Engineer: The target is a DUF5753 domain-containing protein from Actinomadura: MSAATKTATAKTCPAWCAGDHADSADYRHHQGRGITPTFGLYASISWSEPLTATARAMDAGPKVFFKVGDGSLSLTAQQATDLAEVMEELERDDAAGLLRDMVARIERAS

The starting nanobody, numbered sequentially along its chain, is: QVQLQESGGGLVQPGGSLRLSCAASGLAVGGSIIGWFRQAPGKEREFVAMIRWFSGSTDYADSVKGRFTISRDNGKNTVYLQMDSLKPEDTAVYYCAAIDYIVTDGGPIALDPSWGQGTQVTVSS

A model of the two together, with the target as the first chain:
């Protein structure tokens, strides 16, 4: 039997995913809606879901894309958590809350 | 475009050592992961070891833990696999692979892995 299938099967689309996937040979790319809680802050989540054993072996997991002012960072969930702690120490509760919200969304979907 | 070239393979007796090199060019920014895979005749390609480029954190397949060490040269874009206490079961073509990321409007996404051409390791008496 041919294993060819024309139907994309989203085994687990994370709850934060906007549903618009761009697939490659090794990945299904999930991207979430960006969140802007106030001027100058933005975050979103992306995850390149590995579709092959080789991609799974080197999977980095979801990333938080975090913008503050003109700068941007691509963070793992752990890095976003660490940065949120720093932001709390700097009394930037707006940035910390955004980062922690992104991490919570990642953790709920895993 | 990431380009990878392996070297250092050869014939070695059981218990011997080899050091493989993977010269990488075209790696973009941080977040890159470089790893080693191997494929024995008639078997599927299997994971051996990986290193995250900037953090230096590593991971290993259980079958090679304690015998193989992956490392990088900060002054060159080169990753090494030190293979000690080699066994006949380690005989395979060893491939270097790299994952890099691009930043889109929706954030970073992974590119399909880039692969080197492979280097043969033969462990035989």
């Amino acid at each position: 039997m041919s294993a060819a299938t024309k139907t994309a099967t989203a085994k687990t689309c994370p709850a934060w995913c906007a549903g618009d996937h761009a697939d490659s040979a090794d990945y299904r790319h999930h991207q979430g809606r960006g969140i802007t809680p106030t001027f100058g802050l933005y975050a979103s989540i992306s995850w390149s879901e590995p579709l092959t054993a080789t991609a799974r072996a080197m999977d980095a997991g979801p990333k938080v894309f975090f913008k503050v002012g003109d700068g941007s960072l691509s963070l793992t969930a752990q890095q976003a958590t660490d940065l949120a702690e720093v932001m709390e120490e700097l009394e930037r509760d707006d940035a910390a809350g955004l980062l922690r919200d992104m991490v919570a969304r990642i953790e709920r979907a895993s | 475009q990431v380009q990878l070239q392996e070297s250092g393979g050869g014939l070695v007796q059981p218990g011997g050592s080899l050091r493989l090199s993977c010269a990488a060019s075209g790696l973009a920014v941080g977040g890159s992961i470089i790893g080693w895979f191997r494929q024995a005749p008639g078997k599927e390609r299997e994971f051996v070891a990986m290193i995250r480029w900037f953090s230096g954190s590593t991971d290993y397949a259980d079958s090679v833990k304690g015998r193989f060490t992956i490392s990088r040269d900060n002054g060159k874009n080169t990753v090494y696999l030190q293979m000690d206490s080699l066994k006949p079961e380690d005989t395979a073509v060893y491939y270097c692979a790299a994952i890099d990321y691009i930043v889109t409007d929706g954030g970073p996404i992974a590119l399909d892995p880039s692969w080197g051409q492979g280097t043969q390791v033969t462990v035989s008496s």

Analyst: All structures and effects on binding here are computed estimates, untested by experiment.

Engineer: What does P113L do in the nanobody's CDR3?

Analyst: It gives a large predicted loss. P113 rests against the target's D26, whereas the leucine variant has no reliable placement. Proline may help hold this version of the loop in shape. The starting sequence remains the working design.

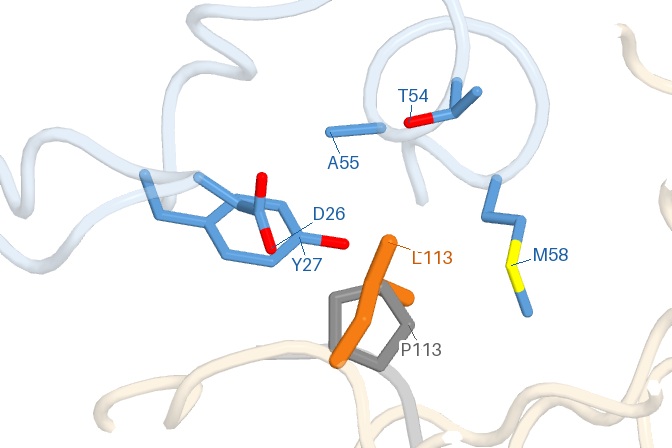
P113L beside target D26, Y27, T54 and M58, with the old side chain gray, the new one orange and target residues blue. Only one of the repeated predictions is pictured each time, with dashes for its possible hydrogen bonds; the discussion ignores those that don't recur across predictions.

Engineer: Next, G31D in CDR1 together with I109R in CDR3?

Analyst: Predicted affinity rises, and this becomes the working design. Position 31 makes no lasting contact either way, and arginine lies against target H29 as isoleucine did. Elsewhere, the binder's R52 reaches target A60, though near the like-charged K63, and the binder's G106 backbone replaces T104 in hydrogen bonding to target Q31. Neither substitution can be credited alone.

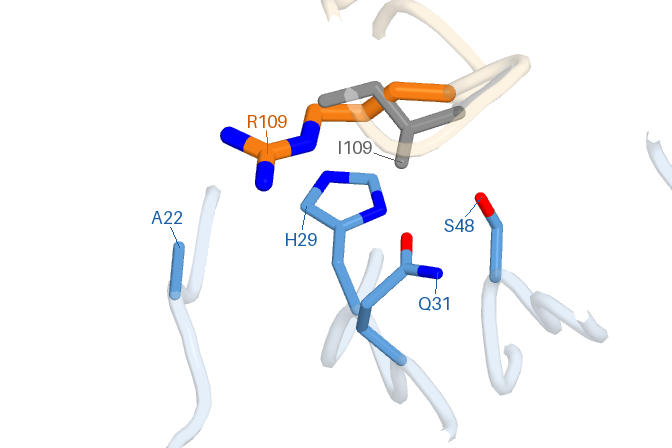
I109R with target A22, H29, Q31 and S48.

Engineer: How about G106L and A110H, both in CDR3?

Analyst: The modelled interface deteriorates sharply, leaving no dependable pose. G106 had backbone hydrogen bonds to target Q31 and S44, while A110 touched Y27 and bonded to S48. Backbone lying so close to the target's strands probably leaves little room for bulk, though either change could be responsible.

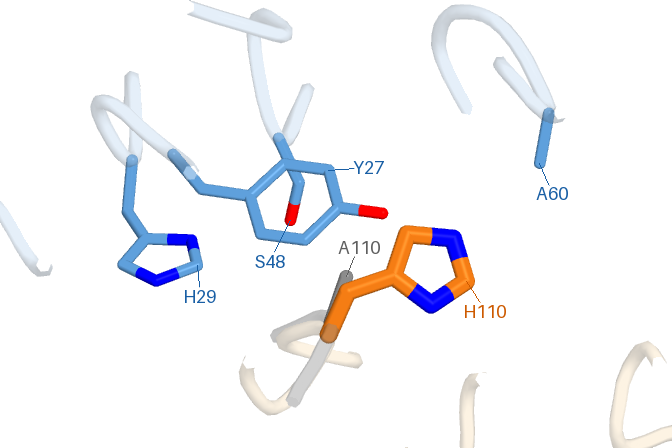
A110H with target Y27, H29, S48 and A60.

Engineer: And G106T with R109V?

Analyst: That pair is predicted to weaken binding. Threonine keeps the backbone bonds and adds a hydrogen bond to target Q31, and valine still meets H29. The binder's D105 gains a bond to target K67, while its R52 leaves A60. These contacts don't readily explain the loss.

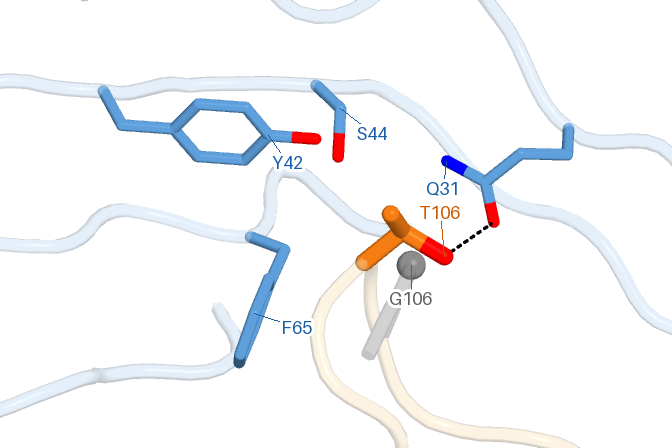
G106T with target Q31, Y42, S44 and F65.

Engineer: What happens with Y101N and G106A in CDR3?

Analyst: Predicted affinity falls. Tyrosine only grazed target A60 and K63, and asparagine makes no consistent contact. Alanine preserves the backbone bonds and leans on target Q31, but the binder's P113 loses touch with T54. The two effects can't be separated here.

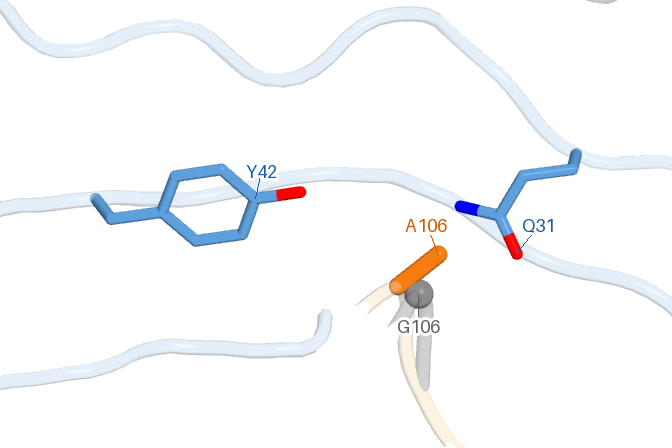
G106A with target Q31 and Y42.

Engineer: Suppose CDR3 takes I99E and P108D?

Analyst: The predicted loss is large, with no trustworthy pose. I99 sat against target Y27 and M58. P108 lay against K63, F65 and S74, its backbone bonded to S46. Carboxylates are costly to remove from water, so they probably suit these partly greasy surfaces poorly.

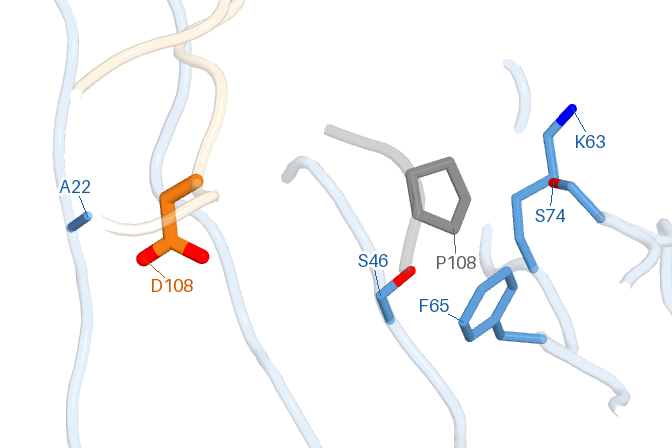
P108D laid onto the earlier design's pose, with target S46, K63, F65 and S74.

Engineer: What about R109P alone?

Analyst: It is predicted to weaken binding greatly. Arginine rested on target H29, but the variant finds no convincing position. Proline restricts the backbone and removes its amide hydrogen, which may disturb how the neighbouring residues meet the target's strands.

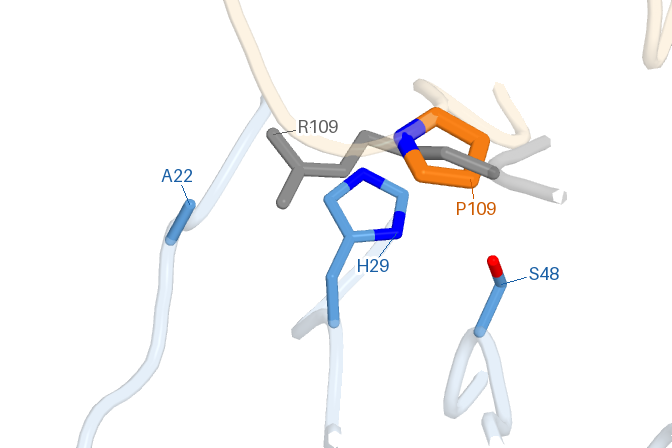
R109P laid onto the earlier design's pose, with target A22, H29 and S48.

Engineer: What does P113L do in the present working design?

Analyst: The modelled interface improves greatly, and the substitution is carried forward. Proline touched target D26 and T54. Leucine nestles against Y27, T54 and M58 and forms a backbone hydrogen bond to D26, plausibly through the amide hydrogen proline lacks. The binder's R52, D105 and R109 gain contacts with target D59, K67 and A22 respectively, while M50, V103 and G106 give some up.

The same substitution gave a large predicted loss in the first step, so its effect apparently depends on G31D, I109R or both.

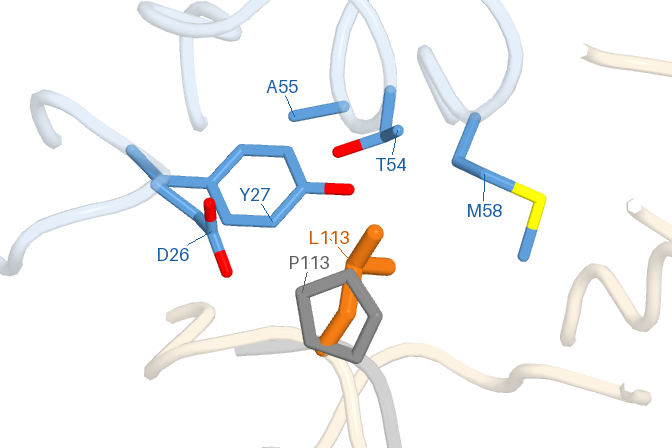
P113L with target D26, Y27, T54 and M58.

Engineer: Then G30S in CDR1 with I99V?

Analyst: Predicted affinity is essentially unchanged, so the working design stays. Neither residue at 30 holds a contact, and valine meets target Y27 and M58 just as isoleucine does. A slightly smaller hydrophobic side chain seems sufficient there.

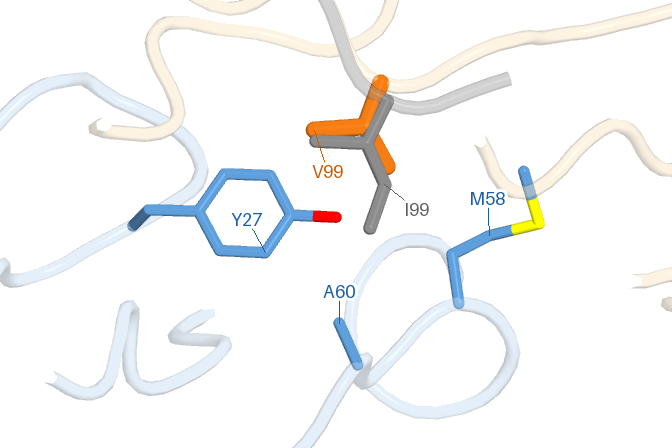
I99V with target Y27, M58 and A60.

Engineer: Does L111N in CDR3 change anything?

Analyst: The prediction stays about level, and it isn't adopted. Leucine only brushes target S24, D26 and Y27, while asparagine makes a backbone hydrogen bond to S24. This lightly engaged position appears to accept either chemistry.

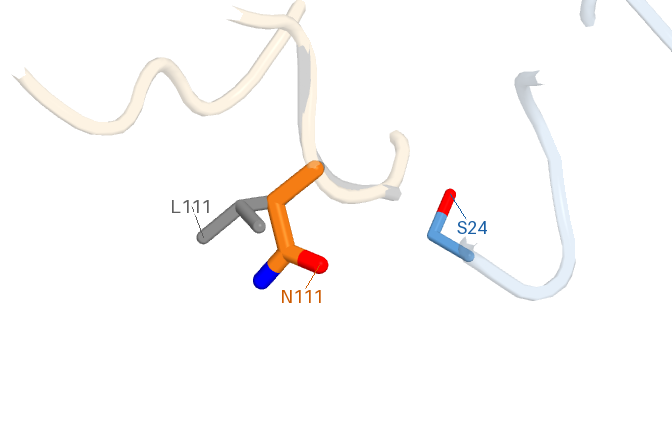
L111N with target S24.

Engineer: And its neighbour, D112Q?

Analyst: Predicted affinity falls steeply. Aspartate hydrogen bonds to target S24 and the backbone of A25 and D26, despite D26's like charge. Glutamine merely touches D26, and the binder's D105, P108 and L113 also lose contacts. The short carboxylate's fit to this loop probably outweighs any repulsion.

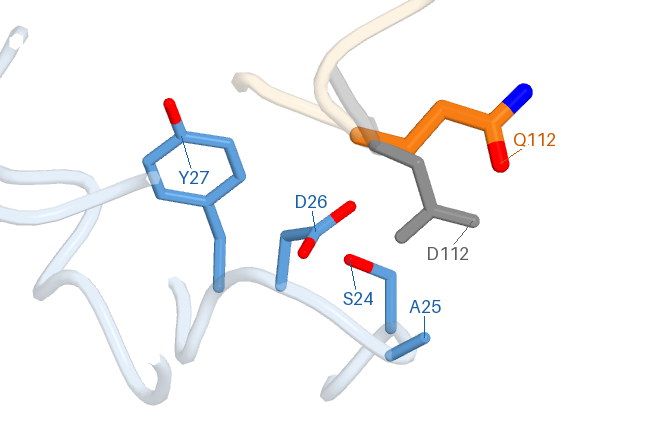
D112Q with target S24, A25, D26 and Y27.

Engineer: What about R52Y in CDR2 with R109I?

Analyst: Together they bring a large predicted loss. R52 hydrogen bonded to the backbone of target D59, whereas tyrosine only skims D59 and A60. Isoleucine at 109 keeps target H29 but loses A22, and the binder's I99 parts from M58. Both arginines' reach may matter, but this step can't apportion the loss.

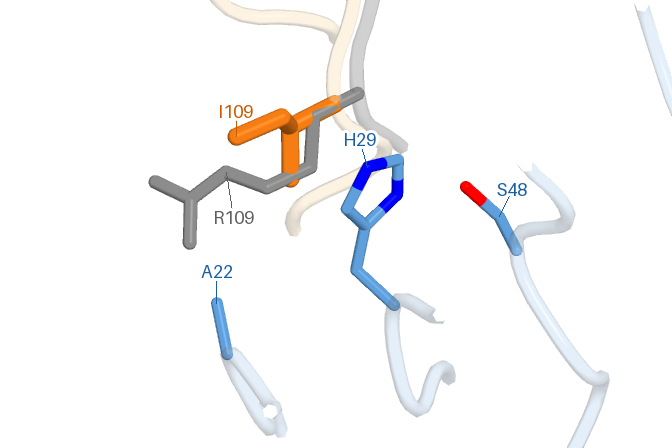
R109I with target A22, H29 and S48.

Engineer: How does Y101N fare by itself?

Analyst: The modelled interface deteriorates markedly. Tyrosine's faint contact with target A60 disappears and the pose shifts, separating the binder's D105, P108 and R109 from target K67, S74 and A22 respectively. So faint a contact hardly explains this; the ring may instead support CDR3's shape.

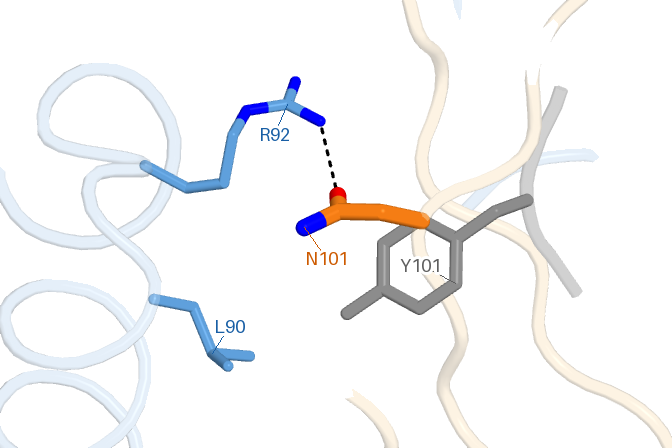
Y101N, with the old binder laid onto the new pose and target L90 and R92 drawn.

Engineer: And G107H, also in CDR3?

Analyst: It is predicted to weaken binding substantially. Glycine sits lightly by target F65, and histidine only grazes Q31, Y42 and S44. The binder's D105 loses its bond to target K67, and R52 moves away from K63. The loop may need glycine's small size or flexibility.

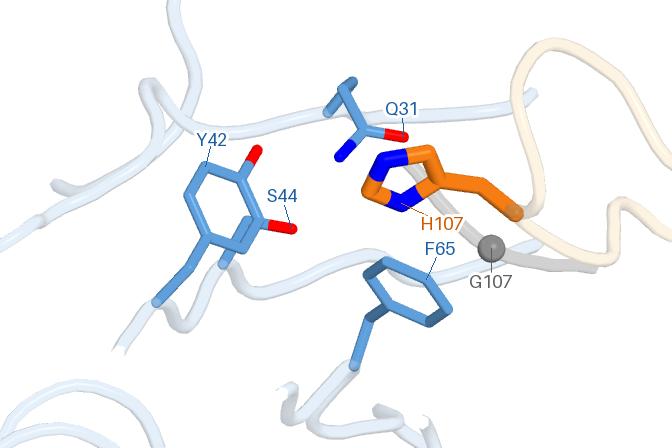
G107H with target Q31, Y42, S44 and F65.

Engineer: What follows from G35L, at the end of CDR1?

Analyst: A large predicted loss, without a credible pose. Glycine lies just within reach of target M58, which the binder's I33, F37 and I99 surround. Leucine might fill the space that methionine needs.

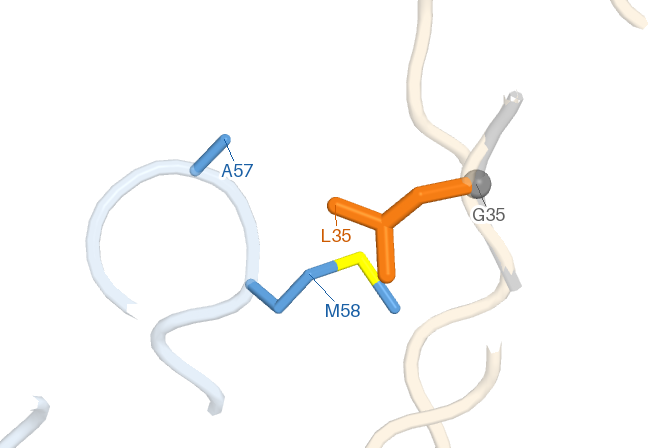
G35L laid onto the earlier design's pose, with target A57 and M58.

Engineer: And R109P, now that L113 is present?

Analyst: Predicted affinity again drops sharply. Arginine touched target A22 and H29, and with proline the placement becomes uncertain. Seeing this in both backgrounds suggests that the backbone here cannot accommodate proline.

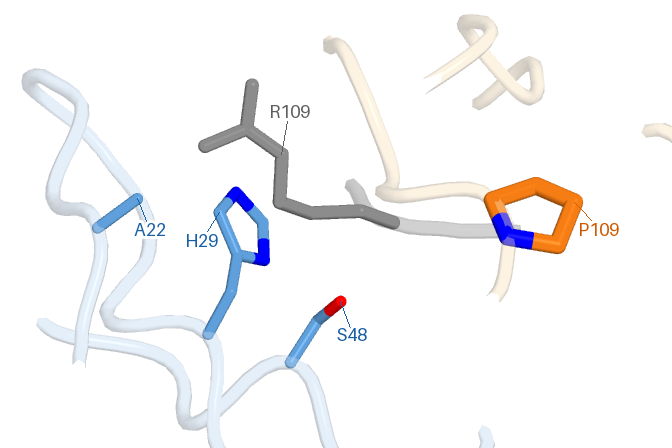
R109P with target A22, H29 and S48.

Engineer: What does R52L do alone?

Analyst: It causes a large predicted loss, and no pose is well supported. Leucine removes the like charge near target K63, but its side chain cannot hydrogen bond to D59's backbone. As with tyrosine at this position, losing arginine's long polar reach is a plausible cause.

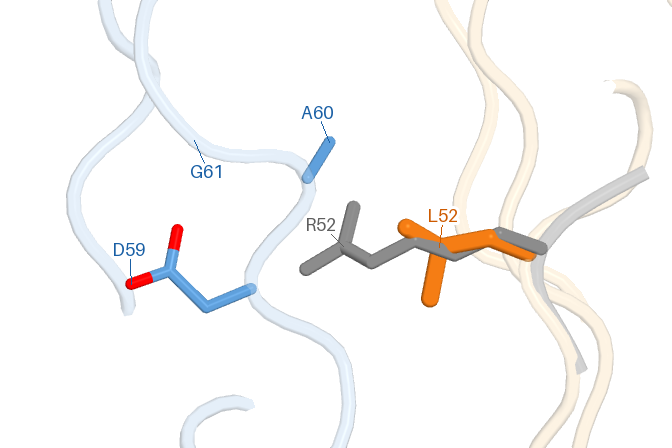
R52L laid onto the earlier design's pose, with target D59, A60 and G61.

Engineer: Which design comes out best overall?

Analyst: The one carrying G31D, I109R and P113L, with a confidently modelled interface and a large predicted gain over the start: QVQLQESGGGLVQPGGSLRLSCAASGLAVGDSIIGWFRQAPGKEREFVAMIRWFSGSTDYADSVKGRFTISRDNGKNTVYLQMDSLKPEDTAVYYCAAIDYIVTDGGPRALDLSWGQGTQVTVSS

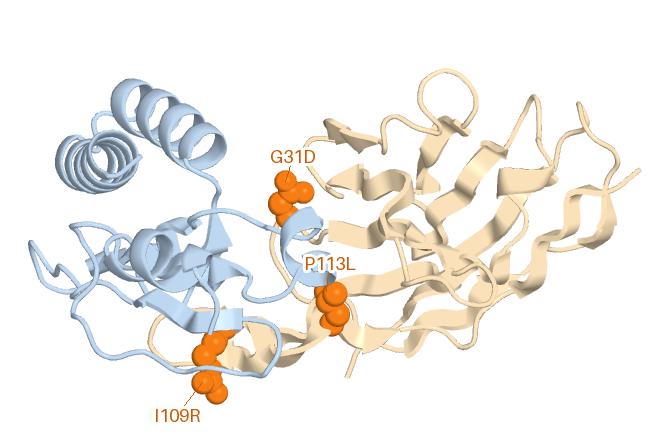
The whole final complex, with the target pale blue, the binder pale orange and side chains that differ from the start as orange spheres.

Engineer: So what does this target want from a binder?

Analyst: The predictions favor hydrophobic cover for target Y27, T54, A57 and M58, supplied by the binder's I33, F37, F47, W115, isoleucine or valine at 99, and leucine at 113. That leucine helps only in the background containing D31 and R109.

Along the target's strands, they favor the binder's P108 against F65 and S74, R109 against H29 and nearby A22, and a small A110 by Y27 and S48, with D105's backbone bonded to K67. The target's loops call for precise hydrogen bonding, from binder D112 to S24 through D26 and from binder R52 to D59, even with like charges nearby.

In the binder, the predictions favor keeping Y101 and the glycines at 35 and 107, and avoiding proline at 109. Replacing G106, enlarging A110 and putting acids at 99 or 108 also look unfavorable, though those changes appear only in pairs. Positions 30 and 111 seem more forgiving.